# Fitting a helical minibinder to a NarL/FixJ family response regulator

How can a binder cover an oily surface that has charges set into it? Hydrophobic side chains gain by being buried together, but a carboxylate pays for losing its water. This site, on a DNA-binding NarL/FixJ family response regulator from Alphaproteobacteria, poses that problem with a largely helical face that mixes phenylalanines, a methionine and small aliphatic residues with acidic ones.

The target sequence is: MSNETILIVEDDFFIAMDVEATLIAAGYSLAGIAASAEEAIHLAVSSRPALVIMDIRLAGKRDGVDAALELFRDHGIRCIFATAHADHEIIQRADPACPLAWLQKPYSMTSLVGAVQKALIEISSKSVDE

The 68-residue starting binder is: MSDIILALIFQFLIDMKDFDPETRKRLIRLLFLYIKRIEDSGMSPEEQEKIFKRFYKRFKKFIKEIKQ

Folding the sequences together gives this model.
């Protein structure tokens, strides 16, 4: 049985719940849902998810790129980014967090599940090698 | 299904009455997805209650955000 868990970081209620329901239906375990960068870091540190689905625009002072940079730098946790606009500046700012994938909003639930599956395989193969 | 989960479902249905019809349809769809997942999953009653409590807690937060 897989112990892989996924953290969802999204401040829109309907998107967050839809993503959670989709991932549960696909058979994944959830570490939880955070609505801010601060909450995301707290939950990720305490629950140690395999990956984070990170919305870039979040409530509060810090955005999802800020959270992802701290999570990777300090904890080795990587993210799939969700964004309405993946412009060059945002992609460059996020690069040091070693993003697993980018999902442009609006994304399909099929694309979400596919990105998660591919990302977990990538993480698992690196873990085995190292 | 536990009495706690039934109480949460009932309270959710009451609280959603103040929303427009489009939003109510989205909320009902979410509720059905969660109910179906619990029925299909073989989760313990404690796990089921945790999922519904978390769902309702986030819904209450959503209501608060709209009122602000």
């Amino acid at each position: 049985m897989s112990n892989e868990t996924i953290l969802i970081v999204e401040d829109d209620f309907f998107i967050a719940m839809d993503v959670e329901a989709t991932l549960i239906a696909a058979g994944y375990s959830l570490a939880g849902i955070a609505a801010s960068a601060e909450e995301a870091i707290h939950l990720a540190v305490s629950s140690r998810p395999a990956l984070v689905i990170m919305d870039i625009r979040l409530a509060g002072k810090r955005d999802g790129v800020d959270a992802a940079l701290e999570l990777f730098r300090d904890h080795g946790i990587r993210c799939i980014f969700a964004t309405a606009h993946a412009d060059h500046e945002i992609i460059q700012r996020a690069d040091p967090a070693c993003p697993l994938a980018w999902l442009q909003k609006p994304y399909s639930m099929t694309s979400l599940v596919g990105a998660v599956q591919k990302a977990l395989i990538e993480i698992s193969s690196k873990s085995v090698d190292e | 299904m536990s009495d706690i989960i039934l109480a949460l479902i009932f309270q959710f249905l009451i609280d959603m009455k103040d929303f427009d019809p489009e939003t109510r349809k989205r909320l009902i769809r979410l509720l059905f997805l969660y109910i179906k997942r619990i029925e299909d999953s073989g989760m313990s009653p404690e796990e089921q209650e945790k999922i519904f409590k978390r769902f309702y807690k986030r819904f209450k937060k959503f209501i608060k955000e709209i009122k602000q």

All structures and outcomes here are computed, and none has been confirmed by experiment. Each step makes one substitution in the parent, the best design so far, and is compared with it. The binder meets the target through its second and third helices.

## Y34W

Binder Y34, in helix 2, packs against target E20 and hydrogen-bonds to it. Is a colleague right to think that Y34W binds more poorly?

No, predicted binding is comparable, and the parent stays. Tryptophan loses the hydrogen bond but lies across target M17, E20 and A21, so broader packing may compensate.

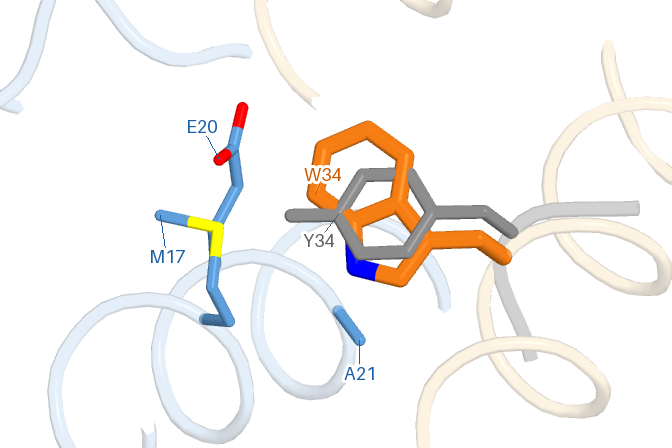
Y34W beside target M17, E20 and A21, with the old side chain gray, the new one orange and target residues blue. These views use one predicted model apiece and draw its polar contacts as dashes; the discussion ignores those that don't recur across predictions.

## L30I

Binder L30, also in helix 2, rests on target M17. Would L30I bind more weakly or more strongly?

Probably neither, according to the prediction, so leucine remains. Isoleucine touches target F14 and M17, and presumably supplies much the same hydrophobic bulk.

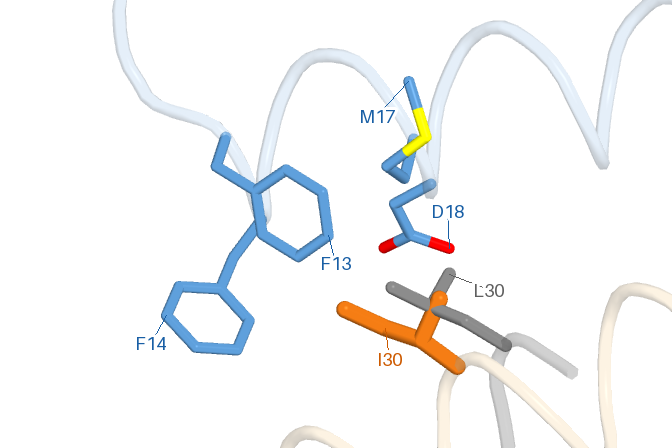
L30I with target F13, F14, M17 and D18.

## F62Y

In helix 3, binder F62 sits against target F13 and F14. How does F62Y alter the interaction?

The modelled interaction is essentially unaltered, and the parent is kept. Tyrosine meets the same phenylalanines, suggesting that the ring does the work and the hydroxyl adds little.

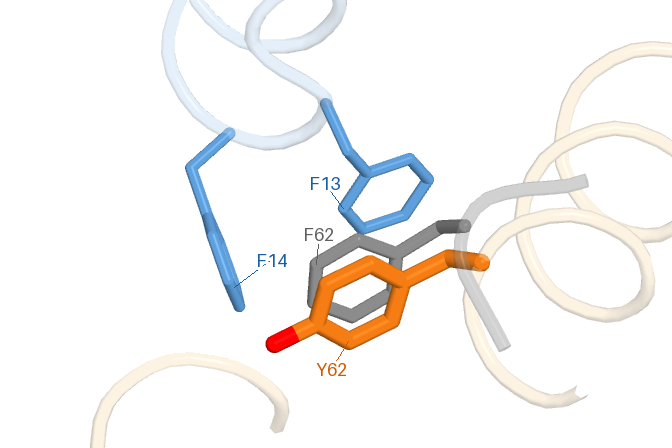
F62Y with target F13 and F14.

## F59T

Binder F59, a turn earlier, contacts target F13. What does F59T do to complex formation?

It is predicted to leave complex formation unaffected and is not adopted. The much smaller threonine still reaches F13, so a ring appears unnecessary here.

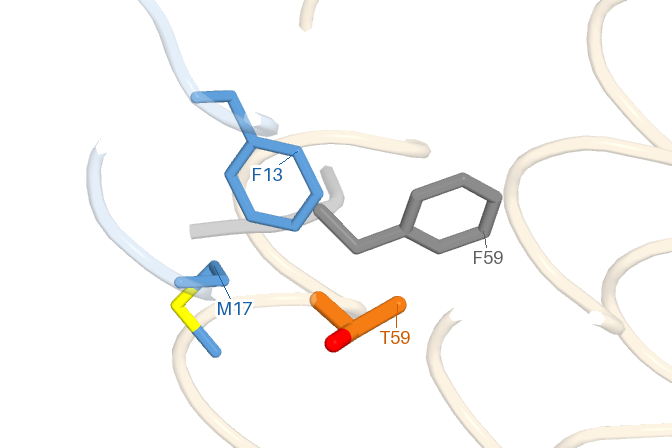
F59T with target F13 and M17.

## F62M

Does F62M, which replaces the binder ring lying against target F13 and F14, weaken the interaction?

Yes, the predicted interaction weakens, and F62 stays. The variant has no reliable bound arrangement from which to read contacts. Since tyrosine is tolerated, the target's phenylalanines probably favor a flat aromatic partner over a flexible chain.

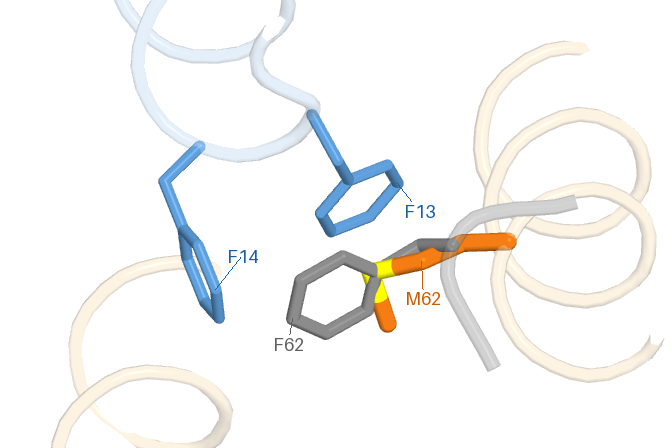
F62M with target F13 and F14.

## I51Y

Binder I51, in helix 3, makes no consistent contact with the target. What is the binding outcome of I51Y?

Predicted binding improves, and this variant becomes the parent. Tyrosine reaches target E20 and I24. Binder I38 also gains contact with I24, while binder Y34 stops packing on E20. The longer side chain likely helps by covering surface that isoleucine cannot reach.

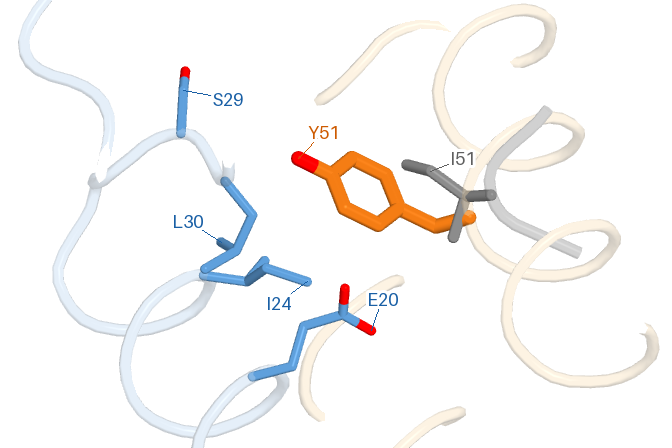
I51Y with target E20, I24, S29 and L30.

## L30I with Y51 present

Binder L30 now touches target F13, F14 and M17. Is it true, as a colleague suspects, that L30I binds worse in this setting?

No, computed binding is again comparable, and leucine is retained. Isoleucine contacts target F14, M17 and D18. Elsewhere, binder Y34 regains its packing on E20, and binder Y51 and R58 hydrogen-bond to the backbones of target L30 and E10, respectively. Extra contacts evidently need not bring a net gain.

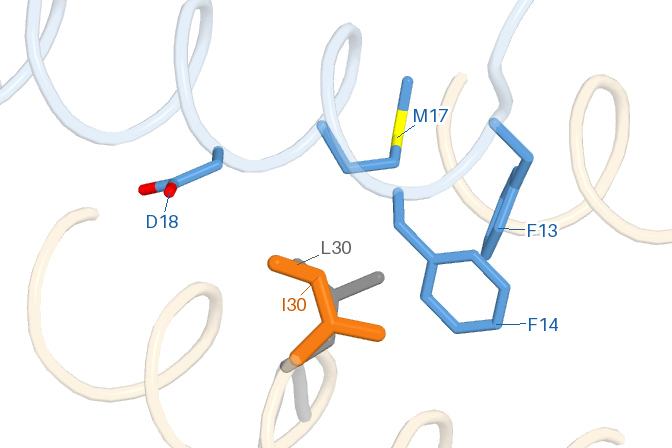
L30I with target F13, F14, M17 and D18.

## Y34H

In this parent, binder Y34 hydrogen-bonds to target E20 and leans on A21. Would Y34H bind more weakly or more strongly?

Much more weakly, the prediction says, so Y34 stays. No dependable placement emerges for the variant. Tryptophan was tolerated earlier without the hydrogen bond, which suggests that histidine's smaller, more polar ring falls short mainly in packing.

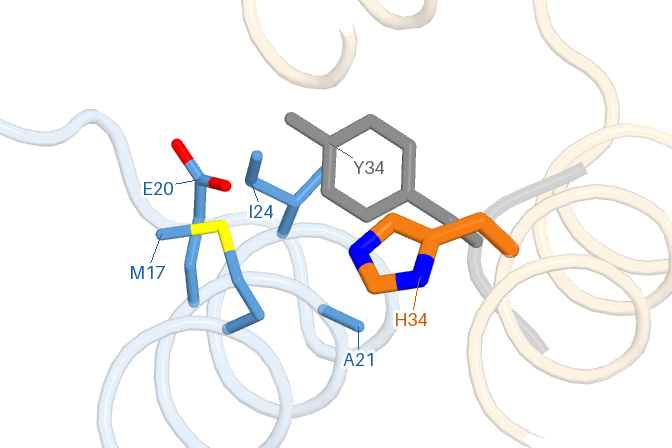
Y34H with target M17, E20, A21 and I24.

## L30W

Binder L30 nestles among target F13, F14 and M17. How does L30W alter the interaction?

The predicted interaction is greatly diminished, and the substitution is dropped. The complex no longer settles into a convincing arrangement. A space that accepts leucine or isoleucine is probably too tight for an indole.

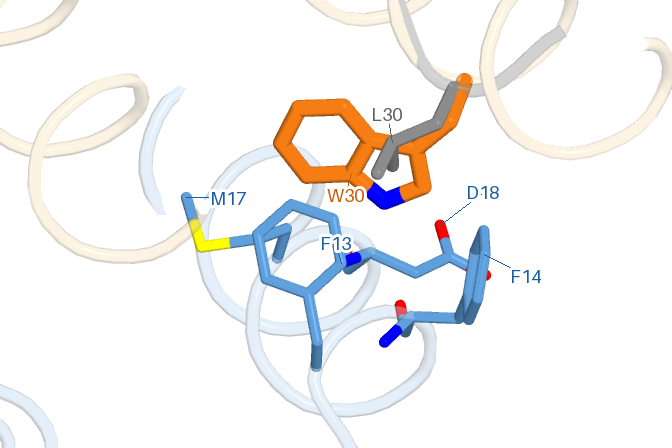
L30W laid onto the parent's pose, with target F13, F14, M17 and D18.

## R54Y

Binder R54, in helix 3, forms a salt bridge with target E20. What does R54Y do to complex formation?

Complex formation is predicted to be strongly disfavored, and R54 remains. How the variant would sit is uncertain. Losing the positive charge beside E20 is a plausible cause, though the rigid ring may also fit poorly.

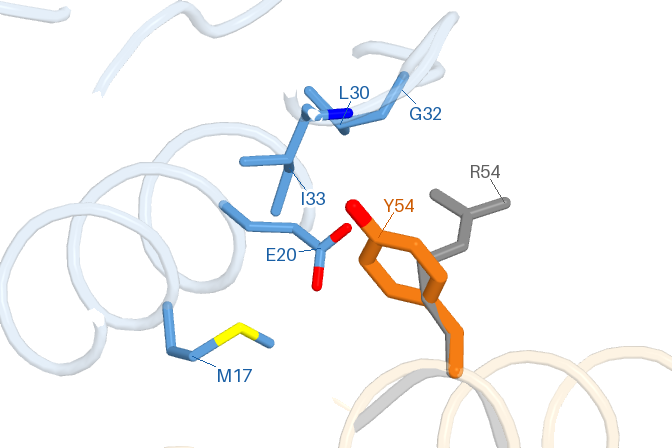
R54Y laid onto the parent's pose, with target M17, E20, L30, G32 and I33.

## Y51F

Binder Y51 lies against target E20 and I24. Does Y51F weaken the interaction?

Yes, the modelled interaction weakens, so tyrosine is kept. Phenylalanine holds on to I24 but loses E20. Only the hydroxyl differs, and it probably suits this partly polar spot, where the step with L30I showed it can reach the target backbone.

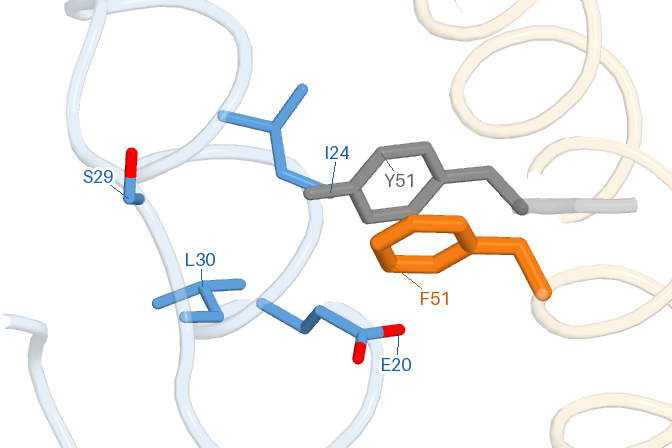
Y51F with target E20, I24, S29 and L30.

## L30V

What is the binding outcome of L30V, which shortens the binder side chain touching target F13, F14 and M17?

Predicted binding is impaired, and the parent stands. Valine reaches only M17, and binder L33 loses contact with target D18. Taken with isoleucine and tryptophan, this points to a narrow size window that valine underfills.

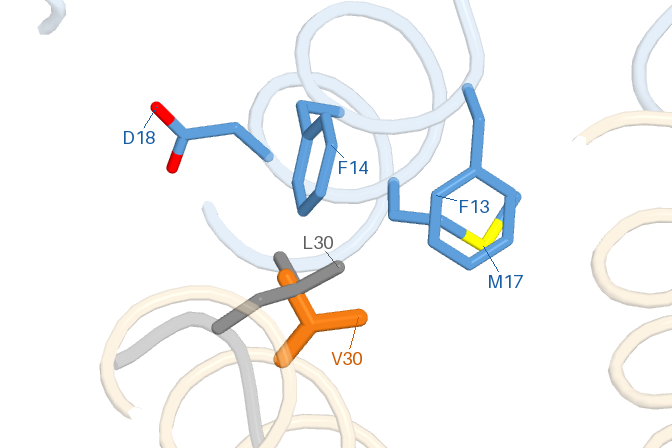
L30V with target F13, F14, M17 and D18.

## L33K

Binder L33, in helix 2, rests against target D18. Is a colleague right to expect poorer binding from L33K?

No, it is predicted to bind more strongly and becomes the parent. Lysine forms a salt bridge with D18, likely a better match for a carboxylate than bare hydrocarbon. Binder Y34, Y51 and R54 also gain packing on target E20, L30 and I33, respectively.

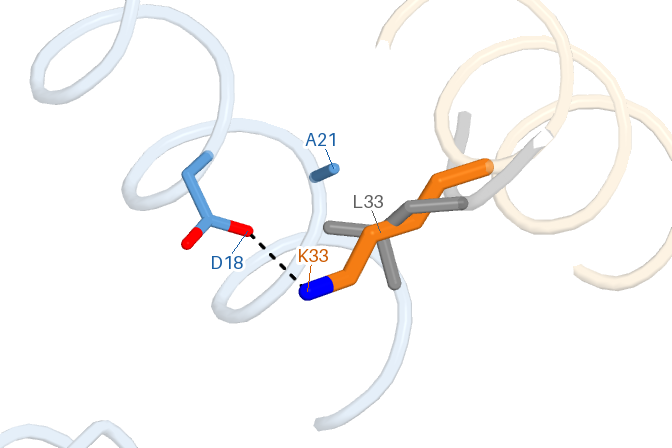
L33K with target D18 and A21.

## I38W

Binder I38, further along helix 2, touches target I24. Would I38W bind more weakly or more strongly?

Far more weakly, in the model, so I38 remains. Tryptophan finds no lasting target contact. Although binder K33 gains packing on D18, binder L30 loses target F14, R54 loses target I33, and R58 loses a hydrogen bond to the backbone of target E10. These scattered losses suggest that the bulky ring disturbs how the helices sit.

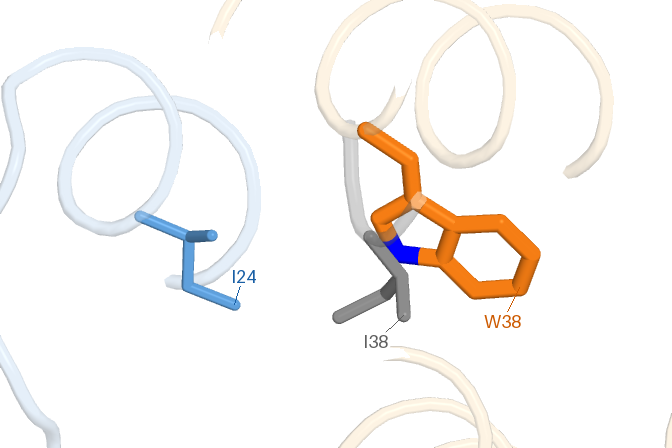
I38W with target I24.

## R37A

Binder R37, in helix 2, lies over target A21 and A25. How does R37A alter the interaction?

The predicted interaction is enhanced, and this variant becomes the parent. Alanine packs on target A21, I24 and A25. Binder K33 gains contact with A21 and a hydrogen bond to target T22, while binder F55 loses F13. A methyl group probably lets the helix nestle against this nonpolar patch, where arginine has no salt bridge to offset its bulk.

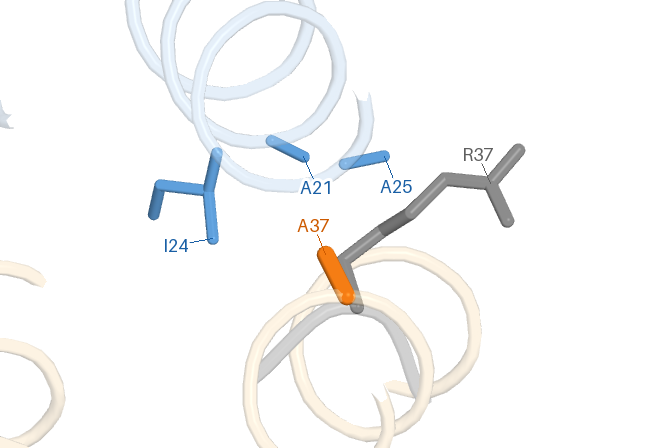
R37A with target A21, I24 and A25.

## K53L

Binder K53, in helix 3, has no persistent target partner. What does K53L do to complex formation?

Complex formation is predicted to be unaffected, and lysine stays. Leucine is equally unengaged, so its hydrophobicity presumably has nothing on the target to act on.

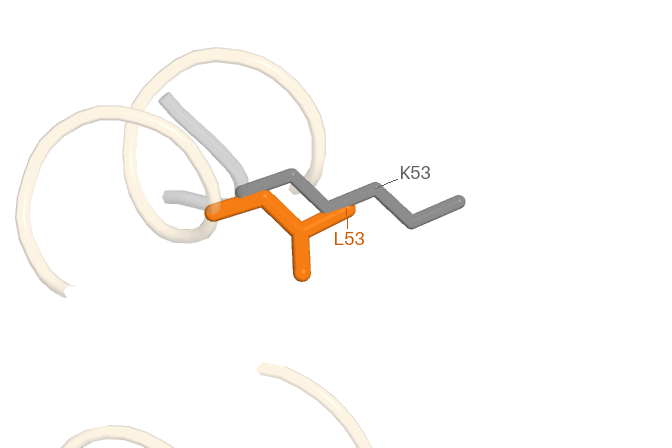
K53L, with no target residue close enough to be drawn.

## D40Q

Binder D40, in helix 2, also lacks a regular target contact. Does D40Q weaken the interaction?

No, the computed interaction is essentially unaffected, and the parent is retained. Glutamine makes no stable contact either, and the lost charge is probably too remote from the target's acids to matter.

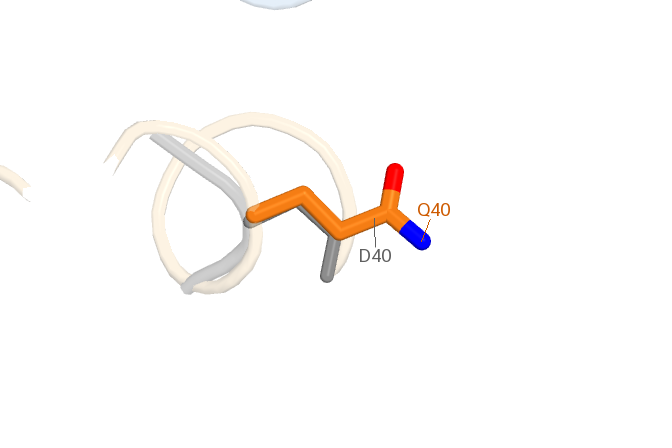
D40Q, with no target residue close enough to be drawn.

## R26K

Binder R26, in helix 2, lies against target F14. What is the binding outcome of R26K?

Predicted binding is unchanged, so arginine stays. Lysine also packs on F14, suggesting that either long, positively charged side chain serves.

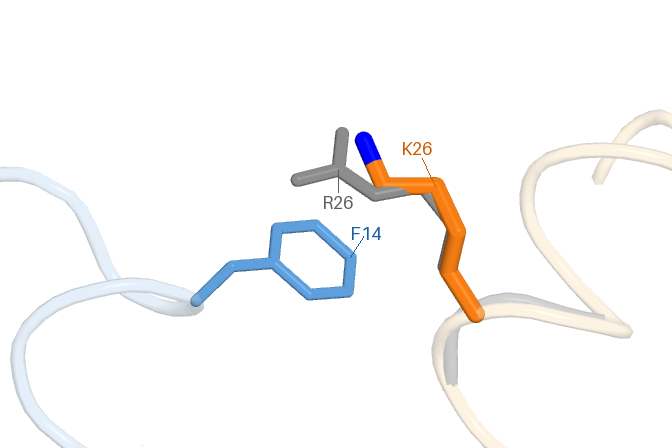
R26K with target F14.

## I51Y/L33K/R37A

The best design carries I51Y/L33K/R37A. It is predicted to bind far better than the starting binder, and its interface is modelled with confidence.

Its sequence is: MSDIILALIFQFLIDMKDFDPETRKRLIRLLFKYIKAIEDSGMSPEEQEKYFKRFYKRFKKFIKEIKQ

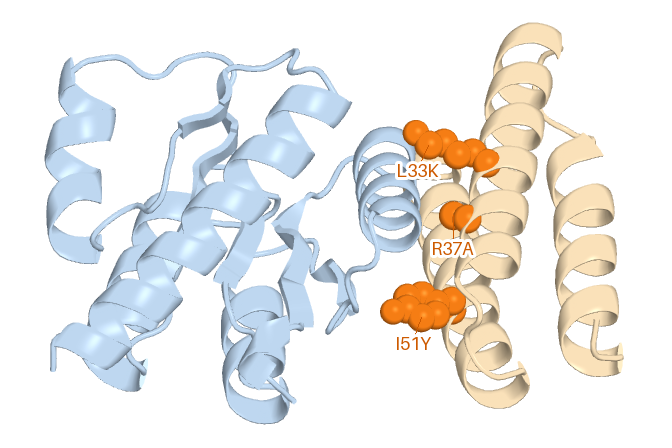
The whole final complex, with the target pale blue, the binder pale orange and the side chains that differ from the start as orange spheres.

## What this target wants

Around target F13, F14 and M17, the predictions favor fitted hydrophobic packing: leucine or isoleucine at binder position 30 and an aromatic ring at 62. Binder L27, F55 and R58 add contacts but are untested, while 26 and 59 tolerate some change.

For the target's acids, the predictions favor positive partners, with binder K33 facing D18 and R54 facing E20. Beside E20 they also favor a large aromatic at binder position 34 and tyrosine, hydroxyl included, at 51. Over target A21, I24 and A25, they favor a compact surface, with alanine at binder position 37 and isoleucine at 38.

The choices to avoid, as modelled, are tryptophan at binder position 30 or 38, valine at 30, histidine at 34, phenylalanine in place of Y51, tyrosine at 54 and methionine at 62. The substitutions tried at 40 and 53, which do not engage the target, offer no predicted gain.